Substitutions in a minibinder against a bacterial DUF5615 domain-containing protein

Target, a DUF5615 domain-containing protein: MKFKLDENLGLAVARVLREAGHDVSTVYDQKLNGATDETIYDVCRREQRCLVTLDLDFGNVLRFPPEPTAGIVILRPPGKTLASTLAALARQMMAGLKQENVSGRLWIIEFGRIRIHQAAEPGD

Starting minibinder: NNLTYDPKDGEWYIYLNQFSPEERKELMALSKEDITERVKELVKKGLSKEEALEKSMEVYFKYIFDKKEKLELKKFASEVIEKEKAKQ

Modelled complex:
Amino acid sequence: MKFKLDENLGLAVARVLREAGHDVSTVYDQKLNGATDETIYDVCRREQRCLVTLDLDFGNVLRFPPEPTAGIVILRPPGKTLASTLAALARQMMAGLKQENVSGRLWIIEFGRIRIHQAAEPGD
Amino acid sequence: NNLTYDPKDGEWYIYLNQFSPEERKELMALSKEDITERVKELVKKGLSKEEALEKSMEVYFKYIFDKKEKLELKKFASEVIEKEKAKQ
Repeated sequence: MKFKLDENLGLAVARVLREAGHDVSTVYDQKLNGATDETIYDVCRREQRCLVTLDLDFGNVLRFPPEPTAGIVILRPPGKTLASTLAALARQMMAGLKQENVSGRLWIIEFGRIRIHQAAEPGD
Repeated sequence: NNLTYDPKDGEWYIYLNQFSPEERKELMALSKEDITERVKELVKKGLSKEEALEKSMEVYFKYIFDKKEKLELKKFASEVIEKEKAKQ
């Protein structure tokens, strides 16, 4: 699967996903650090890469509709964000991908559960 | 592998208590690394052993691990706290 990682996720998440055989691009690798959220969203949508981010602003489905995208995933670490915490949340995301499709959806990954937001019913 | 609808917030959930044994082992190892990093910070802040144990474990009590696994993590966290406080 193809992912775009926000610059704030560090190498731990990228390593976890690449070791699982995923195609991982980062905002930093494409020199998109400092780009607006709208630019990052548009790049992910055009490239059909699932965005993985810590930025709750991407949860605003009116600004960033998930339906035309390969998916938007927000990692929500409890308290202080550590590399080990982000790696664990990435493992949860991959376990969720064995059960559900992220394409066209907003996922919020918390320890022990994944919240799936669907703004419209399939078939609209 | 089941979506659960919650009518209170209108959202769908996947609860991850159905991880494979291999995935749970990997998450346990990652959780121990995360606990170690949290304990080092909490001890540096001067929290008591009880406070450091509670705060380092709080993220791991909800959904991922069973009672046996939680006890293993709690024992591990207690040992790390003892080691970190002995350095002070």

All structures and changes in binding described here were predicted by computation, and none was measured.

1. The first variant carried E26->V in binder helix 1, where the glutamate had lain against target R91 and formed a salt bridge with it. Predicted affinity was essentially unchanged, and the starting design remained the incumbent. V26 made no lasting target contact, suggesting that the salt bridge had contributed little.

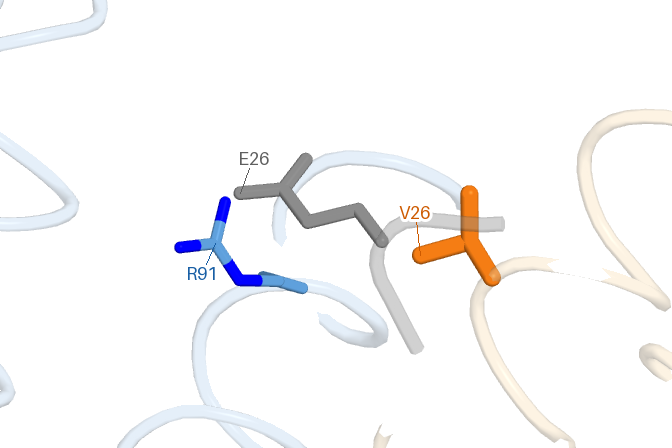
E26->V near target R91, with the old side chain in gray, the new one in orange and target residues in blue. Only one of the repeated predictions is pictured each time, with dashes for its possible hydrogen bonds; a bond that most other predictions lack is treated as absent in the text.

2. N1->Q lengthened the binder's first residue, which had no stable contact with the target. Predicted binding stayed about level, and the substitution was not kept. The variant's placement was uncertain, so no role could be assigned to Q1.

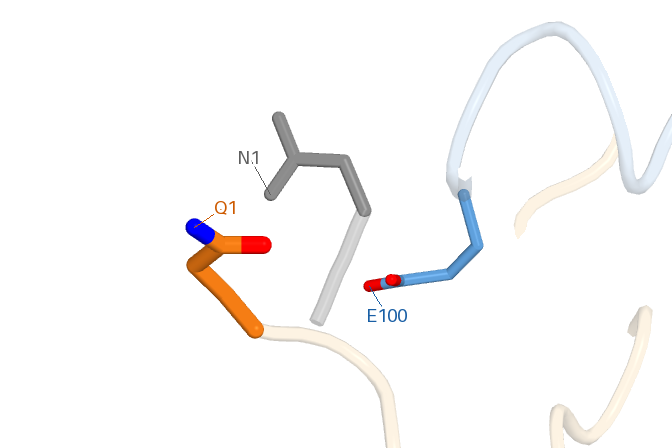
N1->Q near target E100, with the old binder laid onto the new pose.

3. E11->V/R38->M/I64->N altered separate parts of the binder. E11 in strand 2 had touched target R115 and hydrogen-bonded to H117, R38 in helix 1 had bonded to the backbone of target P78, and loop residue I64 had rested on target F111 and G112. Predicted affinity decreased. No reliable complex emerged, and any of these changes could have been responsible.

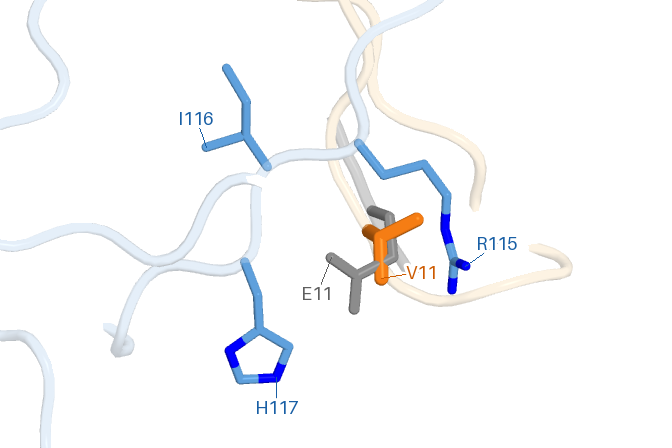
E11->V with target R115, I116 and H117.

4. E23->D shortened an acidic side chain in helix 1 that had paired with target K98. The modelled interface improved, and this variant became the incumbent. D23 kept the salt bridge and also met target A95, while binder Q18, L30 and D34 gained contacts with target Q99, R91 and T85, respectively. The shorter side chain probably let the helix sit closer without sacrificing the charge pair.

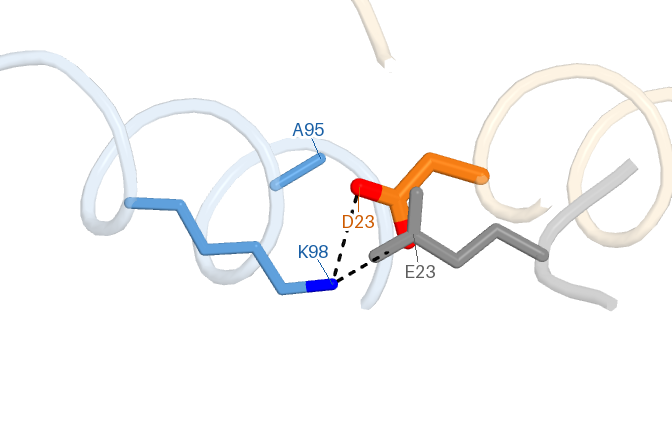
E23->D with target A95 and K98.

5. Y15->P/D23->E/D34->E replaced a strand residue lying against target R113, the aspartate at target A95 and K98, and a helix 1 aspartate hydrogen-bonded to target S84 and T85. The result was a large predicted loss. The binder could not be placed with confidence. Proline lacks a backbone NH and may have distorted the strand, although its effect was not isolated.

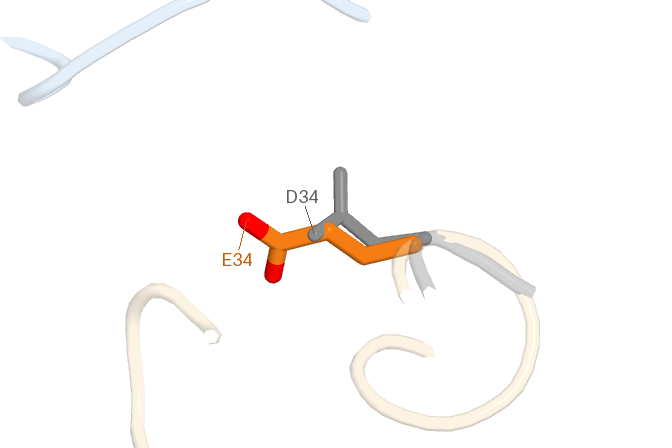
D34->E, with the old binder laid onto the new pose and no target residue close enough to draw.

6. W12->Y/D34->I changed a strand residue whose backbone paired with target I116, along with the aspartate at target S84 and T85. The modelled interaction got weaker. Y12 preserved the backbone bond, whereas I34 touched target S84, T85 and F111 without hydrogen bonding, and binder R38 lost its contacts with target K80, L82 and T85. A nonpolar side chain facing hydroxyl groups was the likelier cause.

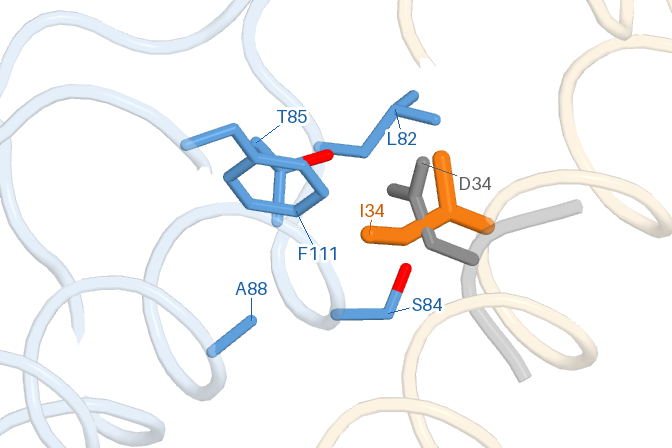
D34->I among target L82, S84, T85, A88 and F111.

7. In F19->S/E37->S, serines replaced a loop phenylalanine resting on target Q92 and A95 and a helix 1 glutamate hydrogen-bonded to target S84. Predicted affinity decreased sharply. The binding geometry was unresolved, but removing the ring plausibly cost nonpolar contact that serine could not supply.

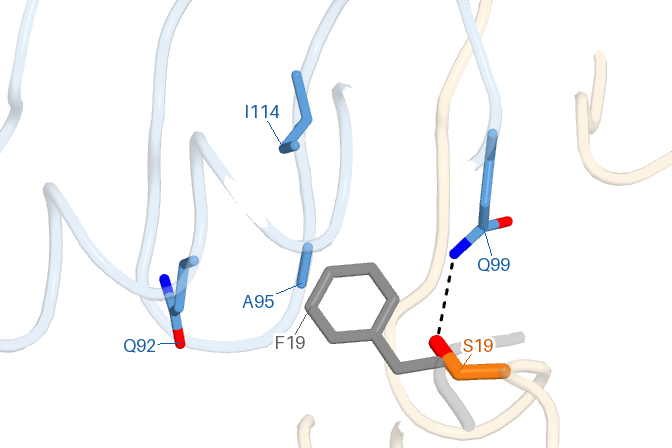
F19->S with target Q92, A95, Q99 and I114.

8. S31->Q/L42->Y enlarged two helix 1 residues, neither of which had consistently touched the target. The pair was predicted to strengthen binding and was carried forward. Neither new side chain engaged the target steadily. Binder L27, D34 and Y63 gained packing against target R91, S84 and G112, respectively, while binder I64 left target F111 and G112. The benefit may have been indirect, as the contacts offered no clear explanation.

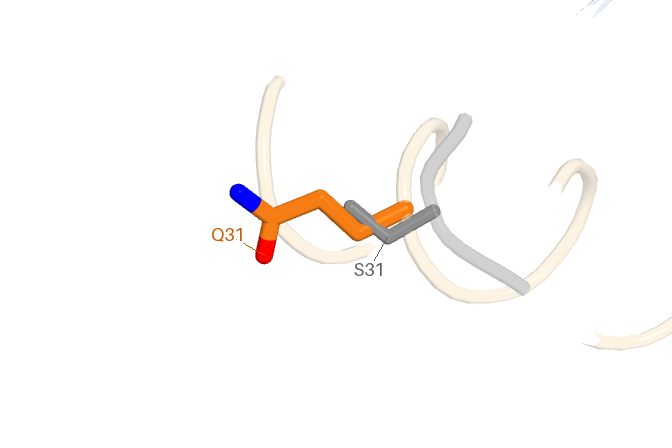
S31->Q, with no target residue near enough to be shown.

9. E26->W/D34->L exchanged the acid paired with target R91 and the acid bonded to target S84 and T85 for hydrophobic residues. The modelled interface deteriorated markedly. W26 lay against target R91, L34 merely contacted target S84, and the salt bridge from binder E41 to target K80 disappeared. Since position 26 had tolerated valine, the lost D34 hydrogen bonds seemed the better explanation, though tryptophan's bulk may have contributed.

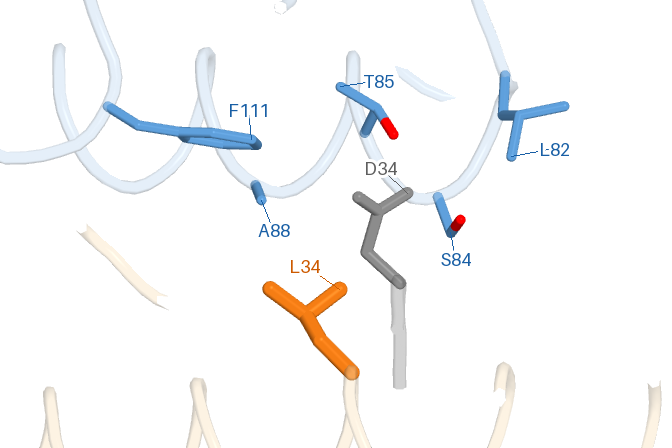
D34->L among target L82, S84, T85, A88 and F111.

10. S20->T/D23->E altered a loop serine that grazed target Q99 and the aspartate packed against target A95 and K98. A predicted loss followed. T20 made no persistent contact, and E23 kept the salt bridge to target K98 but lost the packing. This mirrored variant 4 and suggested that side-chain length mattered at position 23.

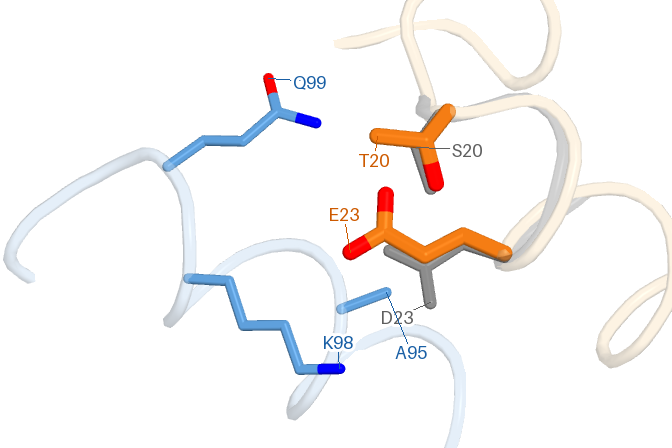
D23->E and S20->T with target A95, K98 and Q99.

11. E41->D/V59->G shortened the helix 1 partner of target K80 and removed a helix 2 side chain that had touched target P78 and F111. The modelled interaction got much weaker. Neither new residue held a target contact, and binder Y63 lost its hydrogen bond to target E110. In this background, losing both the charge pair and the nonpolar contact was probably costly.

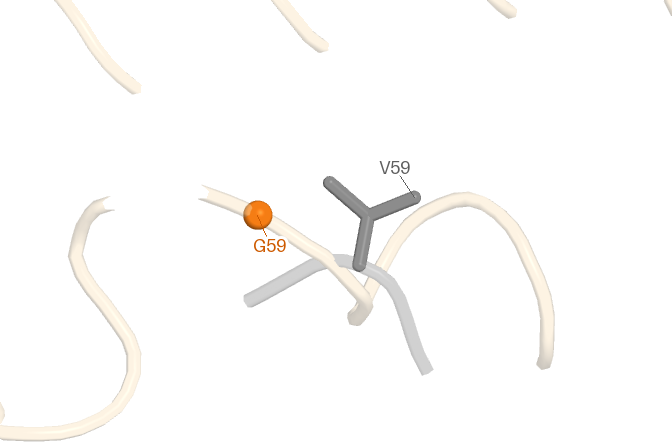
V59->G, with the old binder superimposed on the new pose and no target residue within drawing range.

12. N1->Q/W12->Y/F19->R combined changes at the free terminus, the strand position paired with target I116 and the ring resting on target Q92 and A95. It was predicted to weaken binding greatly. No dependable placement was obtained. N1->Q alone had been neutral and Y12 had earlier kept its backbone bond, so loss of F19 was the leading suspect, as in variant 7.

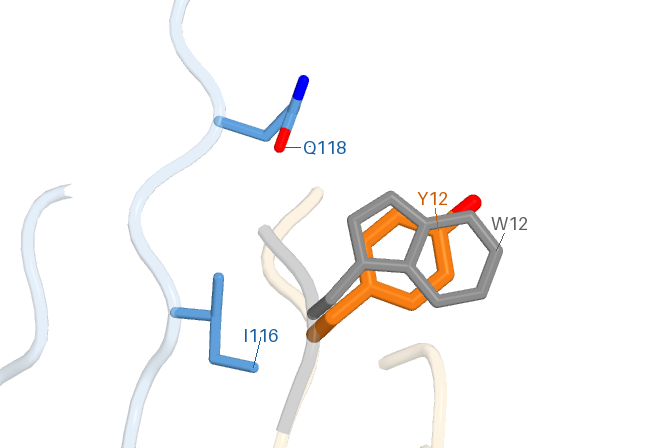
W12->Y with target I116 and Q118.

13. The next variant was R38->Q/E41->D/S56->V. R38 had touched target L82 and hydrogen-bonded to target T85 and the backbones of P78 and K80. E41 had paired with target K80, and S56 in helix 2 had no regular target partner. Predicted affinity increased, giving a new incumbent. Q38 kept the backbone bond to target K80 and nestled against K80 and L82, D41 formed the salt bridge, and binder Q31 and D34 reached target F111. Removing a positive charge near target K80 may have helped D41 pair as it had not in variant 11, but no substitution could be credited alone.

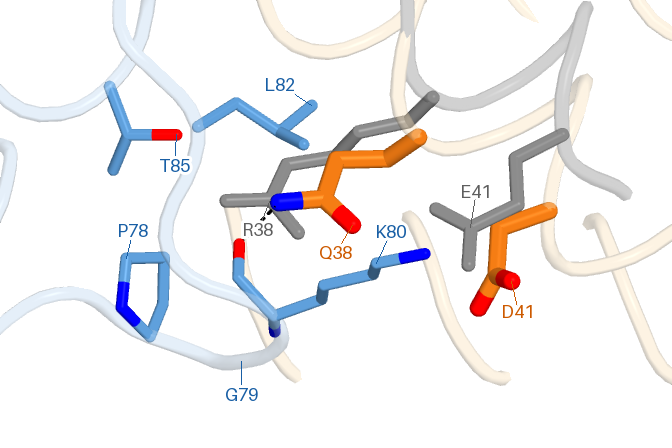
R38->Q and E41->D with target P78, G79, K80, L82 and T85.

14. L30->F/V59->G replaced a helix 1 leucine lying against target A88 and R91 and the valine, which now touched only target P78. This brought a predicted gain, and both substitutions were retained. F30 covered the same target residues, while G59 only brushed target P78 and F111. Binder Q18 and F19 gained contacts with target Q99, and binder E26 lost its salt bridge. The broader ring may have fitted the target helix better, and V59, having already left target F111, may have been more dispensable than in variant 11.

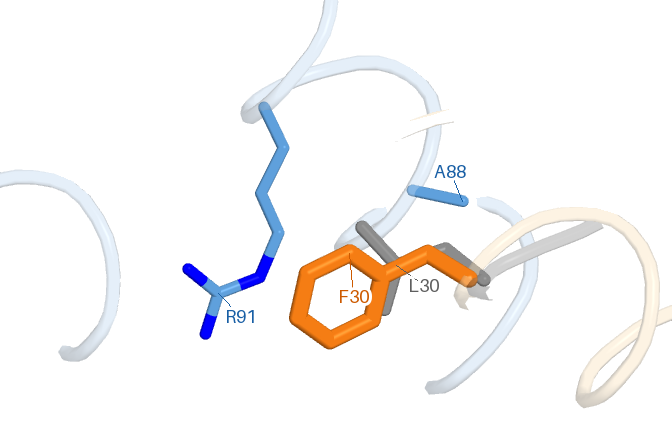
L30->F with target A88 and R91.

15. Q18->Y/Q38->M replaced two glutamines. Q18 had made a backbone hydrogen bond with target Q99, and Q38 had bonded to target T85 and the K80 backbone while touching L82. Predicted affinity decreased steeply. Y18 scarcely reached target Q99, and M38 had no stable partner. Methionine's inability to reproduce the amide's hydrogen bonds probably contributed, although the tyrosine may also have disturbed its loop.

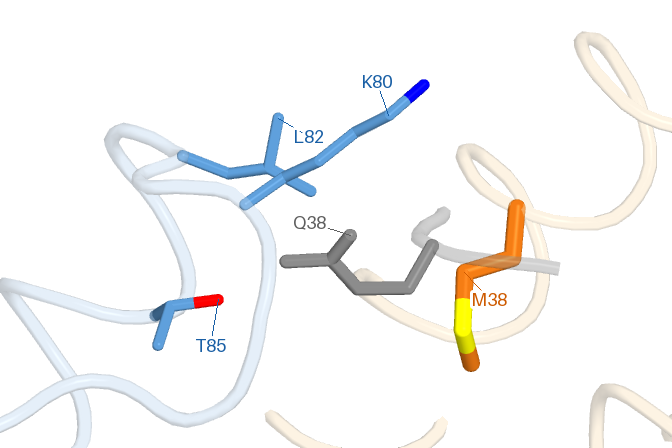
Q38->M with target K80, L82 and T85.

16. Q31->V/E37->I changed helix 1 residues that had, respectively, contacted target F111 and skimmed target L82 and S84. The modelled interface deteriorated substantially. V31 still met target F111 and I37 lay against target L82, while binder F19 lost contact with target G96. These modest shifts did not explain the result, though two beta-branched residues may have destabilized the helix.

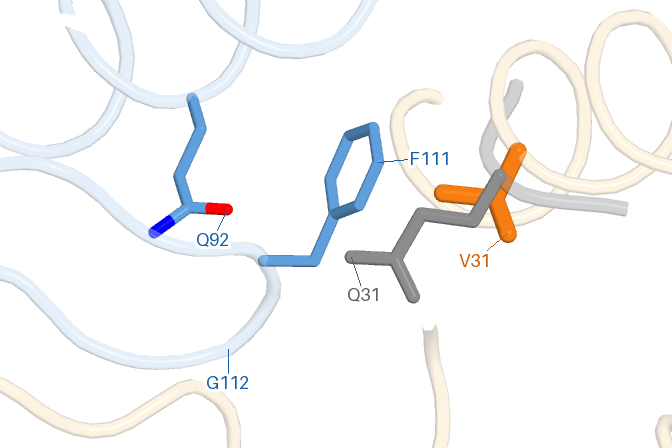
Q31->V with target Q92, F111 and G112.

17. D23->E/E37->D lengthened the acid at target A95 and K98 and shortened the one bordering target L82 and S84. The predicted loss was large. D37 gained a hydrogen bond to target S84, but E23 lost the salt bridge, and binder F19, L27 and F30 each gave up some packing on the target helix. The longer residue at position 23 again appeared to hinder a close fit.

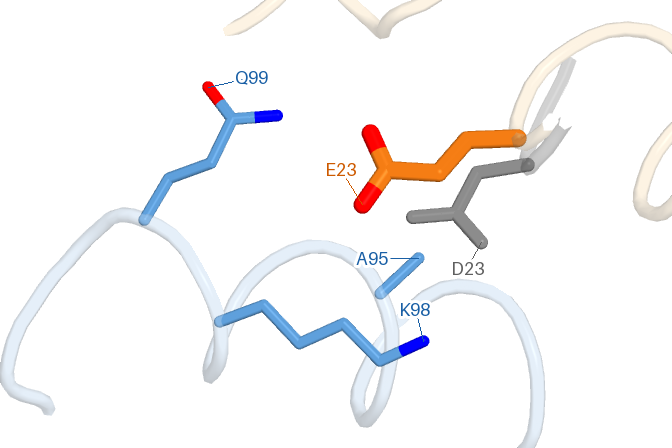
D23->E with target A95, K98 and Q99.

18. D23->E/D34->E/Q38->R lengthened three helix 1 side chains, which had engaged target A95 and K98, S84 and T85, and K80, L82 and T85, respectively. The modelled interaction became far weaker. E23 and R38 held no steady contacts, and E34 only grazed target K80. Together, the longer side chains probably displaced the helix.

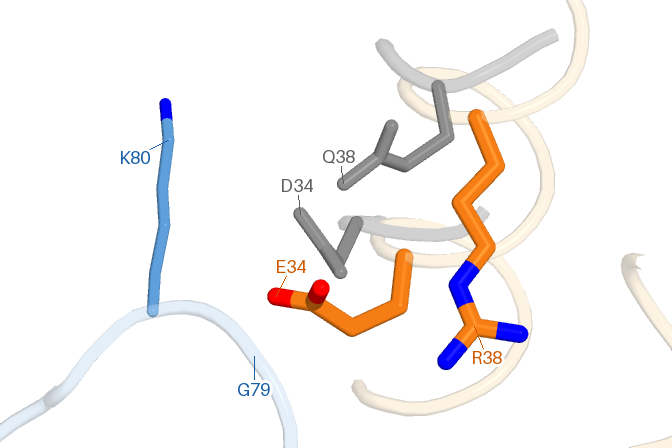
D34->E and Q38->R near target G79 and K80, with the old binder laid onto the new pose.

19. Q18->I/F30->Y/K62->V altered the residue bonded to target Q99, the ring on target A88 and R91, and a loop lysine salt-bridged to target E110. The combination was predicted to weaken binding severely. The pose was too uncertain to interpret, leaving a disturbed loop, a poorly accommodated hydroxyl and the missing charge pair all possible.

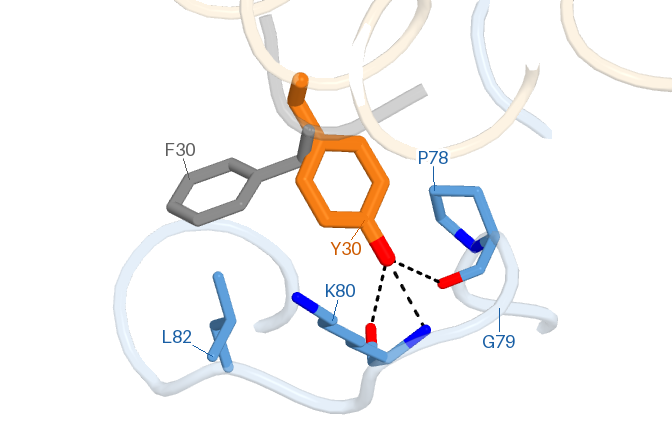
F30->Y near target P78, G79, K80 and L82, with the old binder laid onto the new pose.

Variant 14 was the best design overall, with a confidently modelled interface and a large predicted gain over the start. It carried E23->D/L30->F/S31->Q/R38->Q/E41->D/L42->Y/S56->V/V59->G.

Final sequence: NNLTYDPKDGEWYIYLNQFSPEDRKELMAFQKEDITEQVKDYVKKGLSKEEALEKVMEGYFKYIFDKKEKLELKKFASEVIEKEKAKQ

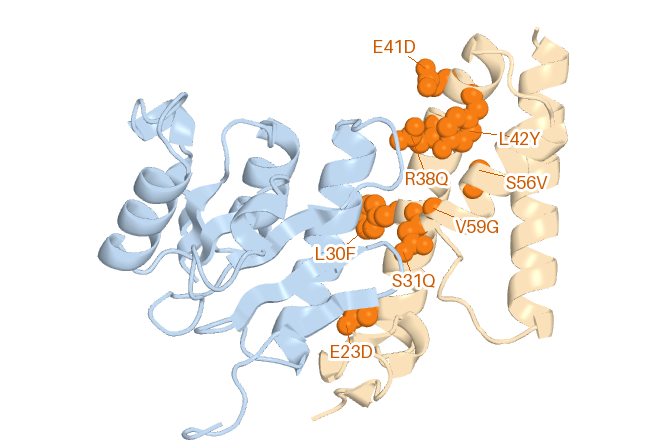
The final complex, with the target in pale blue, the binder in pale orange and side chains that differ from the start as orange spheres.

The predictions favored a binder that paired a strand with the target and fitted a helix closely alongside. Backbone hydrogen bonds joined binder W12, I14 and L16 to target I116, I114 and G112. Nonpolar side chains covered the target helix, with binder F19 at target Q92 and A95, binder L27 at target R91 and Q92, and binder F30 at target A88 and R91. Binder Y60 lay against target P78 and F111, and binder K62 and Y63 supplied polar partners for target E110.

Along helix 1, the predictions favored compact polar residues: aspartate at 23 for target K98, aspartate at 34 for target S84 and T85, and glutamine at 38 with aspartate at 41 around target K80. Only the gain at position 23 was isolated by a single substitution, and the salt bridge from binder E26 appeared dispensable. The predictions disfavored variants that lengthened D23 or D34, made position 34 or 38 hydrophobic, removed the F19 ring, replaced Q18 or put proline in the strand, although each of these changes was tested only alongside others.